Edits to a minibinder against a 2'-5' RNA ligase family protein

The binder covered a largely hydrophobic, loop-rich surface on its target, a 2'-5' RNA ligase family protein from Streptomycetaceae. All structures and effects on binding described here came from computation, not experiment.

Target sequence: MRRSADGVVRAEADRDGIAGLAGVPGQRGGTVTIGVSLAVPDPWAAQIQDARAGYGDPLARAVATHVTLLPPTEVPAERLGAVGRQLADAARRHRPFRVLLRGSDSFRPVSPVVFVRLDEGARECRMLEASVRSGLLARELAFPYHPHVTVAQAVDEAVLDRAQREFRDFRADFTVPGFCLYRFGEDRVWRPELHLAFGAAEA

Starting minibinder, 81 residues: MEVFEKMLKEAKELKNGTLKELEKFLIGMAVVMDDTYMYSPEEKKEAKKHLIKIFEELMKNRNDELKEFLRKVKKRMLKKL

This is the structural model for those sequences.
Amino acid sequence: MRRSADGVVRAEADRDGIAGLAGVPGQRGGTVTIGVSLAVPDPWAAQIQDARAGYGDPLARAVATHVTLLPPTEVPAERLGAVGRQLADAARRHRPFRVLLRGSDSFRPVSPVVFVRLDEGARECRMLEASVRSGLLARELAFPYHPHVTVAQAVDEAVLDRAQREFRDFRADFTVPGFCLYRFGEDRVWRPELHLAFGAAEA
Amino acid sequence: MEVFEKMLKEAKELKNGTLKELEKFLIGMAVVMDDTYMYSPEEKKEAKKHLIKIFEELMKNRNDELKEFLRKVKKRMLKKL
Repeated sequence: MRRSADGVVRAEADRDGIAGLAGVPGQRGGTVTIGVSLAVPDPWAAQIQDARAGYGDPLARAVATHVTLLPPTEVPAERLGAVGRQLADAARRHRPFRVLLRGSDSFRPVSPVVFVRLDEGARECRMLEASVRSGLLARELAFPYHPHVTVAQAVDEAVLDRAQREFRDFRADFTVPGFCLYRFGEDRVWRPELHLAFGAAEA
Repeated sequence: MEVFEKMLKEAKELKNGTLKELEKFLIGMAVVMDDTYMYSPEEKKEAKKHLIKIFEELMKNRNDELKEFLRKVKKRMLKKL
């Protein structure tokens, strides 16, 4: 699979990146926009990313295939290091879990989105989302969190119908080892900043 | 803005809808709200106007308990803009 550059960005902002975020000179002003997500692994990430590009999804080159945990959120740049440490602490309280993506659905007519459902792992995503939505990232949800993987968005109804048909029998089965903090770039591309591993199952 | 205009049109059709239909509508709205981070200040102002009208429509023909719930959802969504 050769889609690593477009669909999956695994920059060297792993564990060591947490320390690198704190105290960076020149961060005194402004905000940064972050998101927190579970990455969908290859080969399914590449399959979904290719489909999104083929459908004309305007975000096909801007955001990798994922399950959202924290939607786009502005944070003061000087607090990004503390946010990273908080997320790492949250990750250690969770364990790797299985996700079964199966079948398609849609948020139409309200949102022009077709997605694949989580047949397994939705409960774990809800618990993880609650852990992420704490402390420096505390917020009130407008409506209960609904984990999903988008496969087509912001395209014509005929294309959305096609996407829903094509993903009707889709199936992906994998274990999630952690989640990632993403940063929204000036070029409007989401890039991974920190990889946050779950704890081991020894406690 | 097209999504908010469509949303208002759909809300007018939903005012006598079931609780399940309303729940699905609200999930879809929440998904739309997650995409508003890219909006200009002018677009956010326009979205706020639409959102107020949308919730006015959703509350029609609903009991007091459901109206109060919808007011809370509206307040939270407006904060995202």

Binder helix 2 lay across target Phe107, Val110, Ser111, Phe143 and His146, reaching Pro71, Pro72, Phe184 and Trp190 at its far end. Helix 1 met target Pro109, Val110 and Glu157, while helix 4 bordered the target loop from Arg139 to Phe143. Each candidate was made from, and compared with, the best design so far, called the parent.

(1) G28W/Y37F/M77W was predicted to bind much more weakly. No reliable binding pose emerged. In the parent, binder Tyr37 hydrogen-bonded to target Trp190, Met77 touched target Ala142, and Gly28 lay near target Phe107. Losing the tyrosine hydroxyl or crowding the interface with tryptophan may have been responsible.

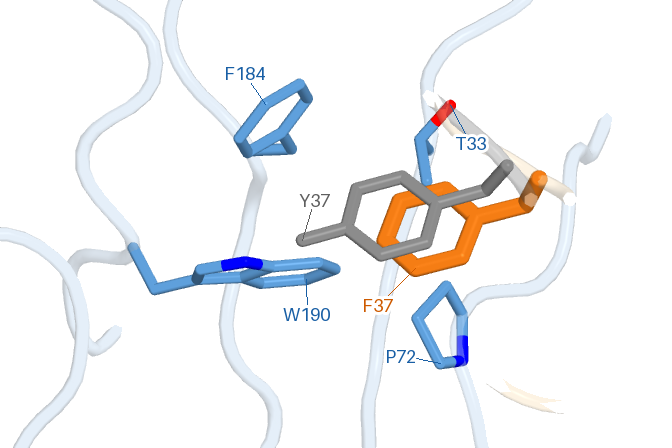
Y37F superposed on the parent pose near target Pro72, Phe184 and Trp190, with the old side chain gray, the new one orange and target residues blue. Only one of the repeated predictions is pictured each time, with dashes for its possible hydrogen bonds; the discussion ignores those that don't recur across predictions.

(2) F25N/L26D/V73Y was predicted to weaken binding greatly. The candidate could not be placed with confidence. Binder Phe25 and Leu26 had covered target Val110 and Phe143, respectively, and polar replacements probably suited these nonpolar partners poorly.

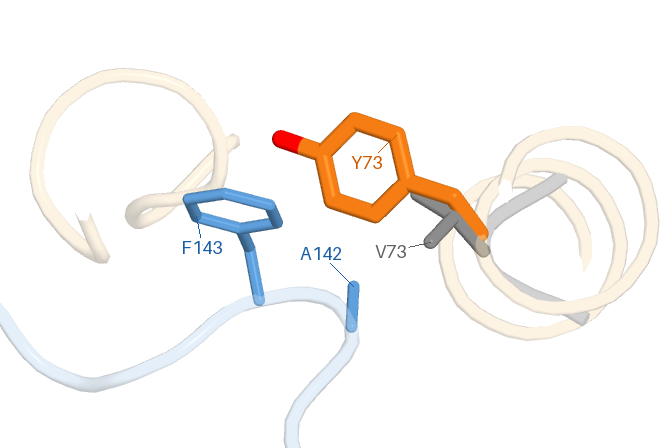
V73Y superposed on the parent pose beside target Ala142 and Phe143.

(3) E10M/I27L/V31Y was predicted to bind more weakly. Binder Leu27 kept the isoleucine's partners, Met10 added target Val110, and Tyr31 hydrogen-bonded to target Gln153. However, binder Lys6 lost its salt bridge to target Glu157 and binder Phe69 left target Phe143, perhaps outweighing those gains.

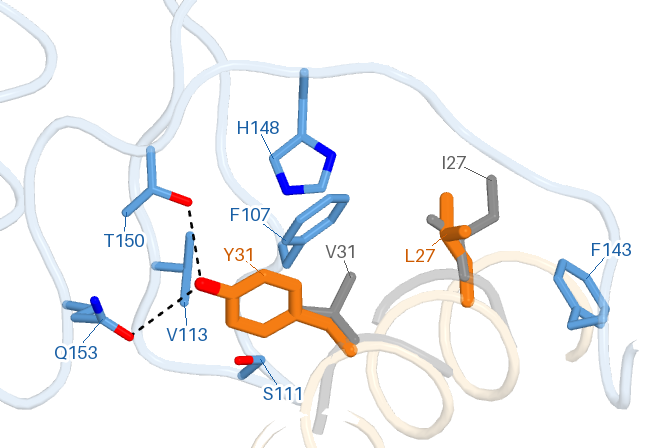
V31Y and I27L with target Phe107, Val113, Phe143, His148 and Gln153.

(4) For L26D/V73L, the prediction was much weaker binding. No dependable pose was found. Aspartate at binder position 26 would set a charge against the ring of target Phe143, a likely penalty because burying a carboxylate strips away its water.

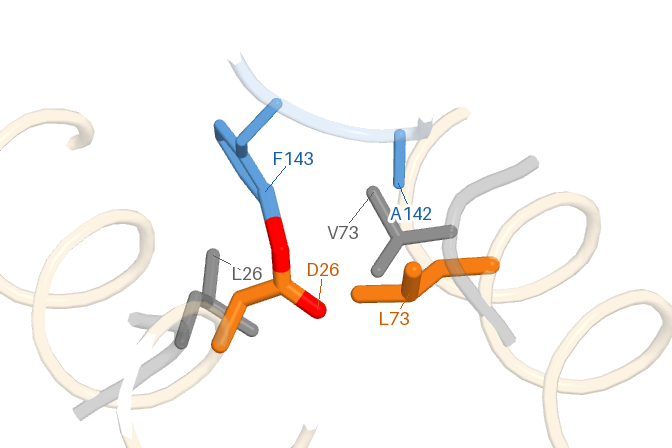
L26D and V73L beside target Ala142 and Phe143.

(5) L26D/F69W was predicted to bind far more weakly. Both replaced residues had touched target Phe143, and the new pose was uncertain. The recurring losses implicated L26D, although it was never tested alone.

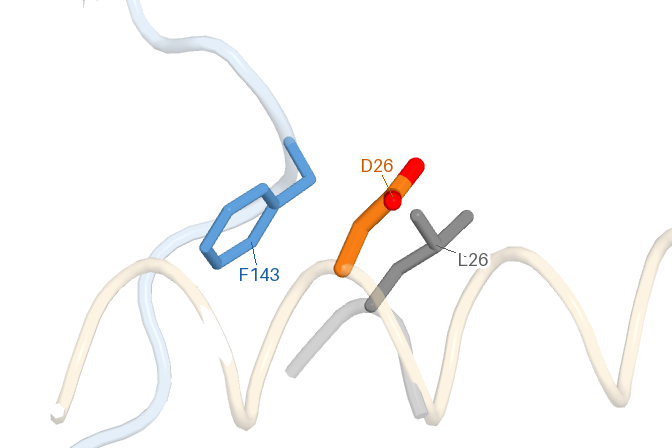
L26D next to target Phe143.

(6) I27L/H50L was predicted to bind much more tightly and became the parent. Binder Leu27 sat against target Phe107, Phe143 and His146, as isoleucine had, while position 50 in helix 3 made no persistent target contact before or after. Binder Val32 gained target Val110, and binder Phe69 drew away from target Phe143. These contacts did not explain so large a gain; leucine's preference for helices may have helped at either position.

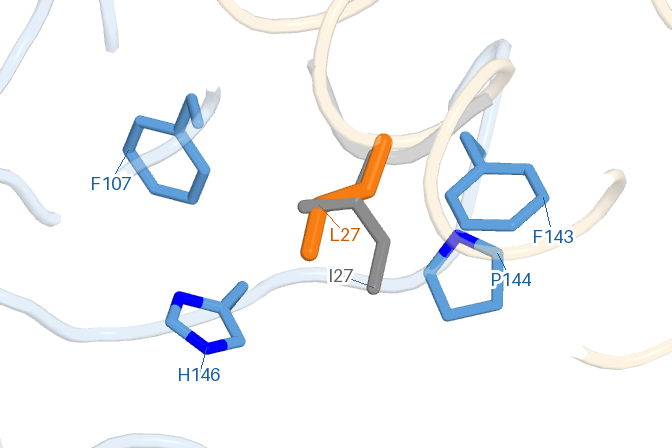
I27L among target Phe107, Phe143, Pro144 and His146.

(7) M7I/L26I/Y37M was predicted to weaken binding sharply. The isoleucines kept their positions' partners, target Val110 and Phe143. Binder Met37 retained target Pro72 but gave up Phe184 and Trp190, including the hydrogen bond. Losing the aromatic ring was a plausible cause, though other helix 2 contacts also lapsed.

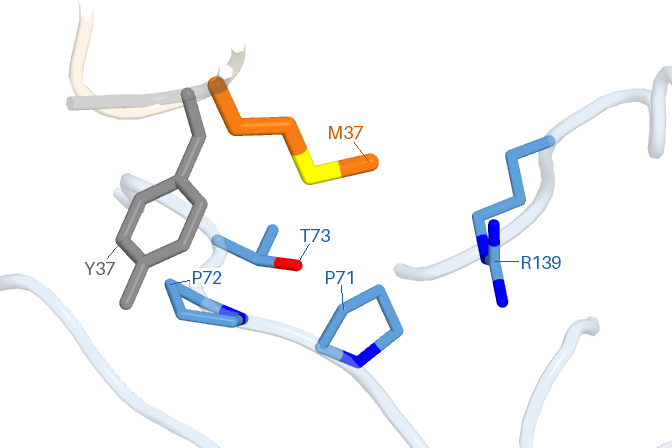
Y37M near target Pro71, Pro72 and Thr73, with the parent superposed on the new pose.

(8) With K6R/G28A, predicted binding was weaker. Binder Arg6 lacked the lysine's hydrogen bond to the target Pro109 backbone and its salt bridge to Glu157. Binder Ala28 touched target Phe107 and Val110, but neighbouring binder Val31 and Val32 lost contacts, suggesting that even a methyl group nudged helix 2 away.

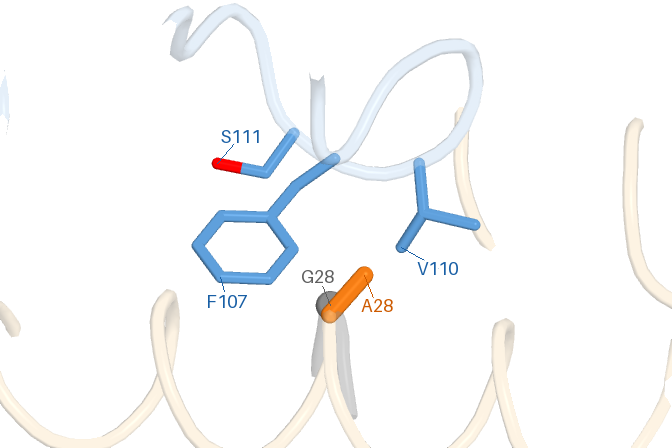
G28A facing target Phe107, Val110 and Ser111.

(9) L26M/M38F/R76Y was predicted to bind much more weakly. Tyrosine could not reproduce the salt bridge from binder Arg76 to target Glu140, but without a trustworthy pose the cause remained open.

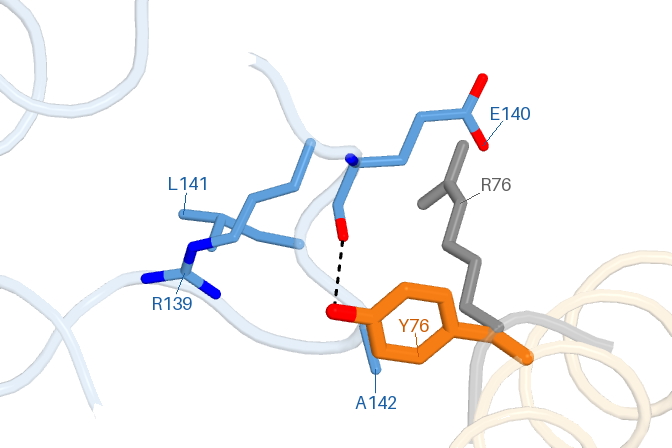
R76Y beside target Arg139, Glu140, Leu141 and Ala142.

(10) M7H/Y37I/F69I greatly weakened predicted binding. The candidate's placement was unresolved. Binder Ile37 lacked the ring and hydroxyl that had engaged target Trp190, and binder His7 would bring polarity to target Val110; either could have contributed.

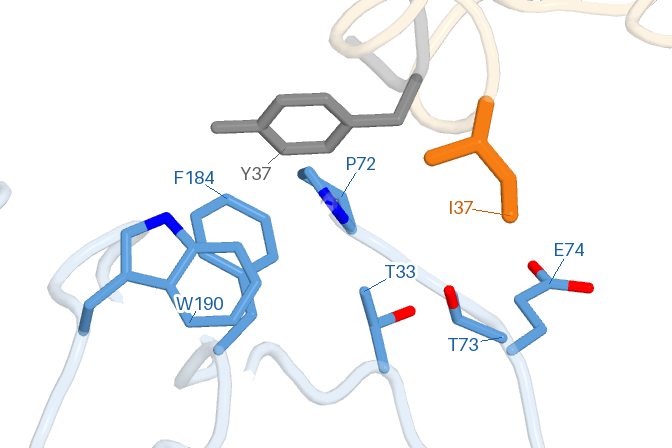
Y37I near target Pro72, Phe184 and Trp190.

(11) K6R/V32W/M38L was predicted to strengthen binding and was carried forward. Binder Trp32 spread over target Ser111, Pro112 and Val113, whereas binder Leu38 only grazed the target. Binder Arg6 this time preserved the links to target Pro109 and Glu157, so their loss in candidate 8 was not inherent to arginine. The binder Gly28 backbone gained a hydrogen bond to target Ser111, and binder Val3 and Val31 reached target Pro112 and His148, respectively. The broad indole may have seated the binder more closely, although no edit was isolated.

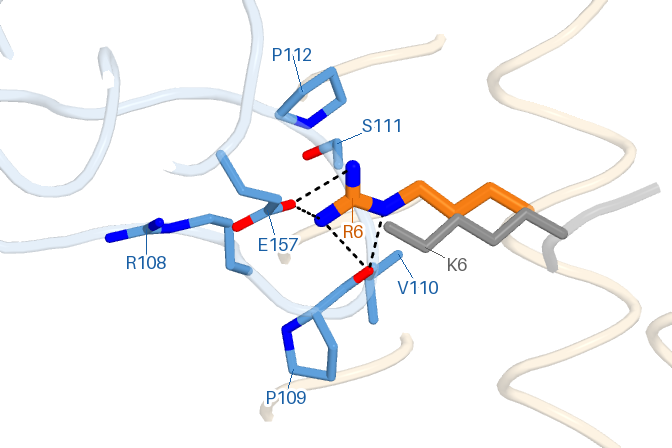
K6R with target Pro109, Val110 and Glu157.

(12) R6F/L27R/R76K was predicted to bind far more weakly. The salt bridges to target Glu157 and Glu140 disappeared, as did the hydrogen bond from binder Gly28. Binder Arg27 still touched target Phe107, Phe143 and His146, but its charge was probably costly to bury there.

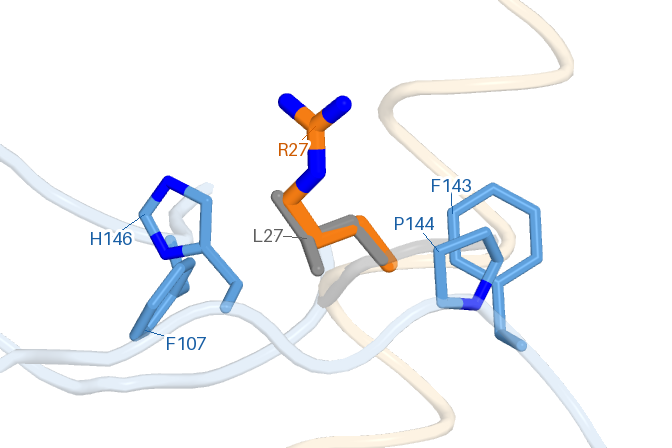
L27R among target Phe107, Phe143, Pro144 and His146.

(13) For L27S/Y37W, binding was predicted to weaken substantially. Binder Ser27 hydrogen-bonded to target His146 but no longer reached Phe107. Binder Trp37 kept the tyrosine's packing partners and added target Thr33, yet lost the hydrogen bond to target Trp190. The new contacts apparently did not compensate.

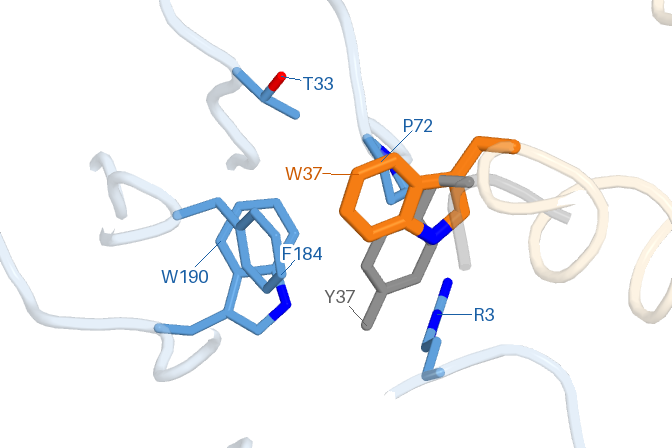
Y37W with target Thr33, Pro72, Phe184 and Trp190.

(14) L26E/D34L was predicted to bind much more weakly. No convincing pose resulted. Binder Asp34 had rested on target Pro71, and binder Glu26 would again bring a carboxylate to target Phe143, consistent with the L26D candidates.

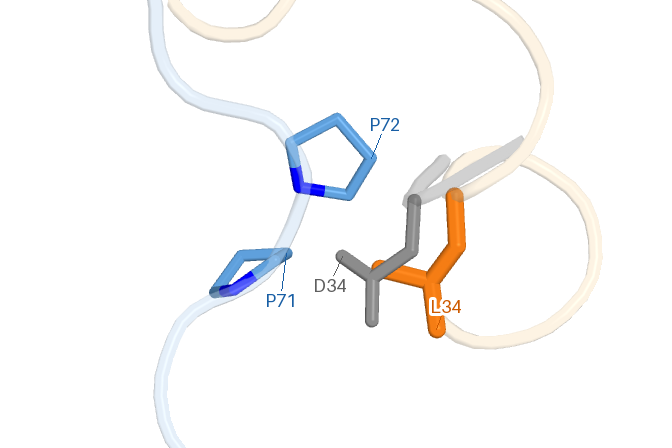
D34L superposed on the parent pose near target Pro71 and Pro72.

(15) K15E/D34Q/K80M was predicted to weaken binding greatly. Binder Met80 touched target Ala142 and removed a positive charge near target Arg139, but binder Gln34 lost target Pro71; position 15 still had no stable target contact. The pose shifted and helix 1 lost contacts with target Pro109, Val110 and Pro112, which probably outweighed any relief of repulsion.

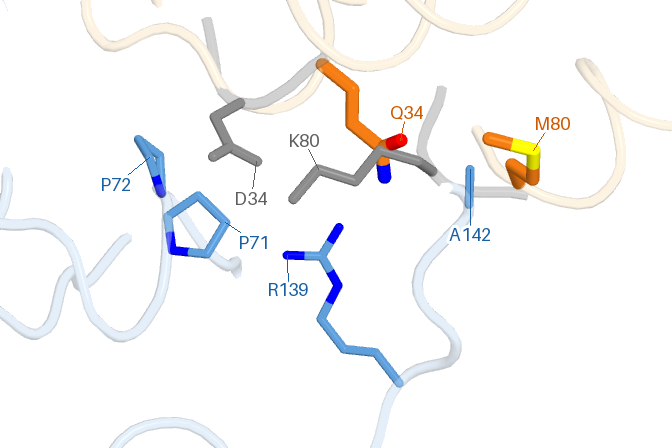
K80M and D34Q with target Pro71, Pro72, Arg139 and Ala142.

(16) E23M/M29F gave much weaker predicted binding. Binder Met23 still touched target Phe143, and binder Phe29, like the methionine, only brushed target Val110. The hydrogen bond from binder Gly28 to target Ser111 was lost, but the contacts otherwise offered little explanation.

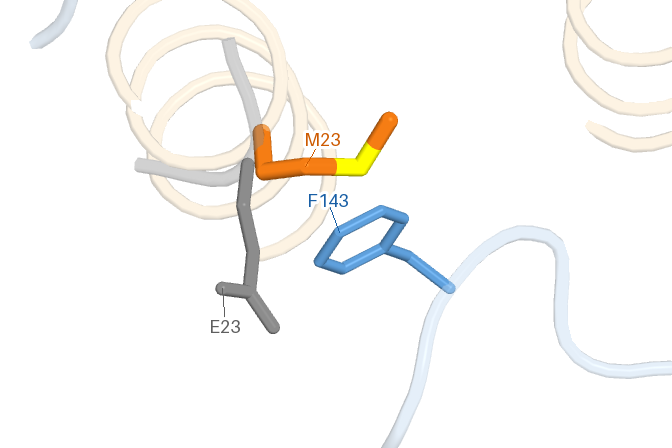
E23M beside target Phe143.

Candidate 11 was the best overall. It carried K6R/I27L/V32W/M38L/H50L and was predicted to bind much more tightly than the starting design, in a confidently modelled pose.

Final sequence: MEVFERMLKEAKELKNGTLKELEKFLLGMAVWMDDTYLYSPEEKKEAKKLLIKIFEELMKNRNDELKEFLRKVKKRMLKKL

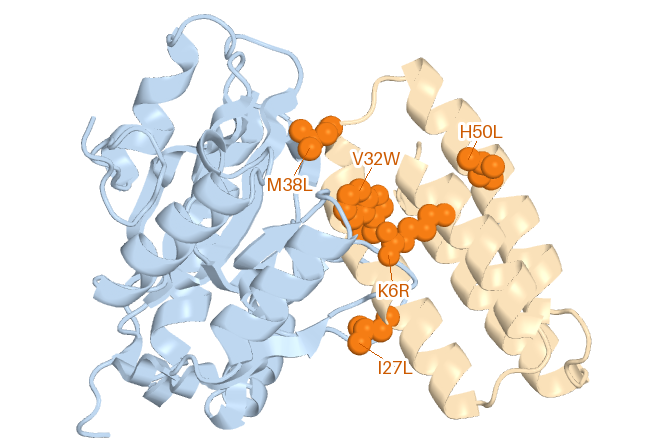
The final complex, with the target pale blue, the binder pale orange and side chains differing from the start as orange spheres.

The predictions favored a hydrophobic face on binder helix 2: Leu26 and Leu27 against target Phe143, Leu27 and Val31 against target Phe107, and a broad Trp32 over target Ser111 to Val113. Glycine appeared to suit binder position 28, where the backbone approached the target closely. Binder Tyr37 supplied both aromatic packing and a hydrogen bond to target Trp190. On the flanks, the favored design paired binder Arg6 and Arg76 with target Glu157 and Glu140, and kept binder Asp34 on target Pro71. Binder Leu38 and Leu50 accompanied gains without a clear interface role.

The predictions disfavored acidic residues at binder position 26, charged or small polar residues at 27, added bulk at 28, replacement of Tyr37 and loss of the flanking salt bridges. Because every candidate combined edits, each of these preferences remained an inference.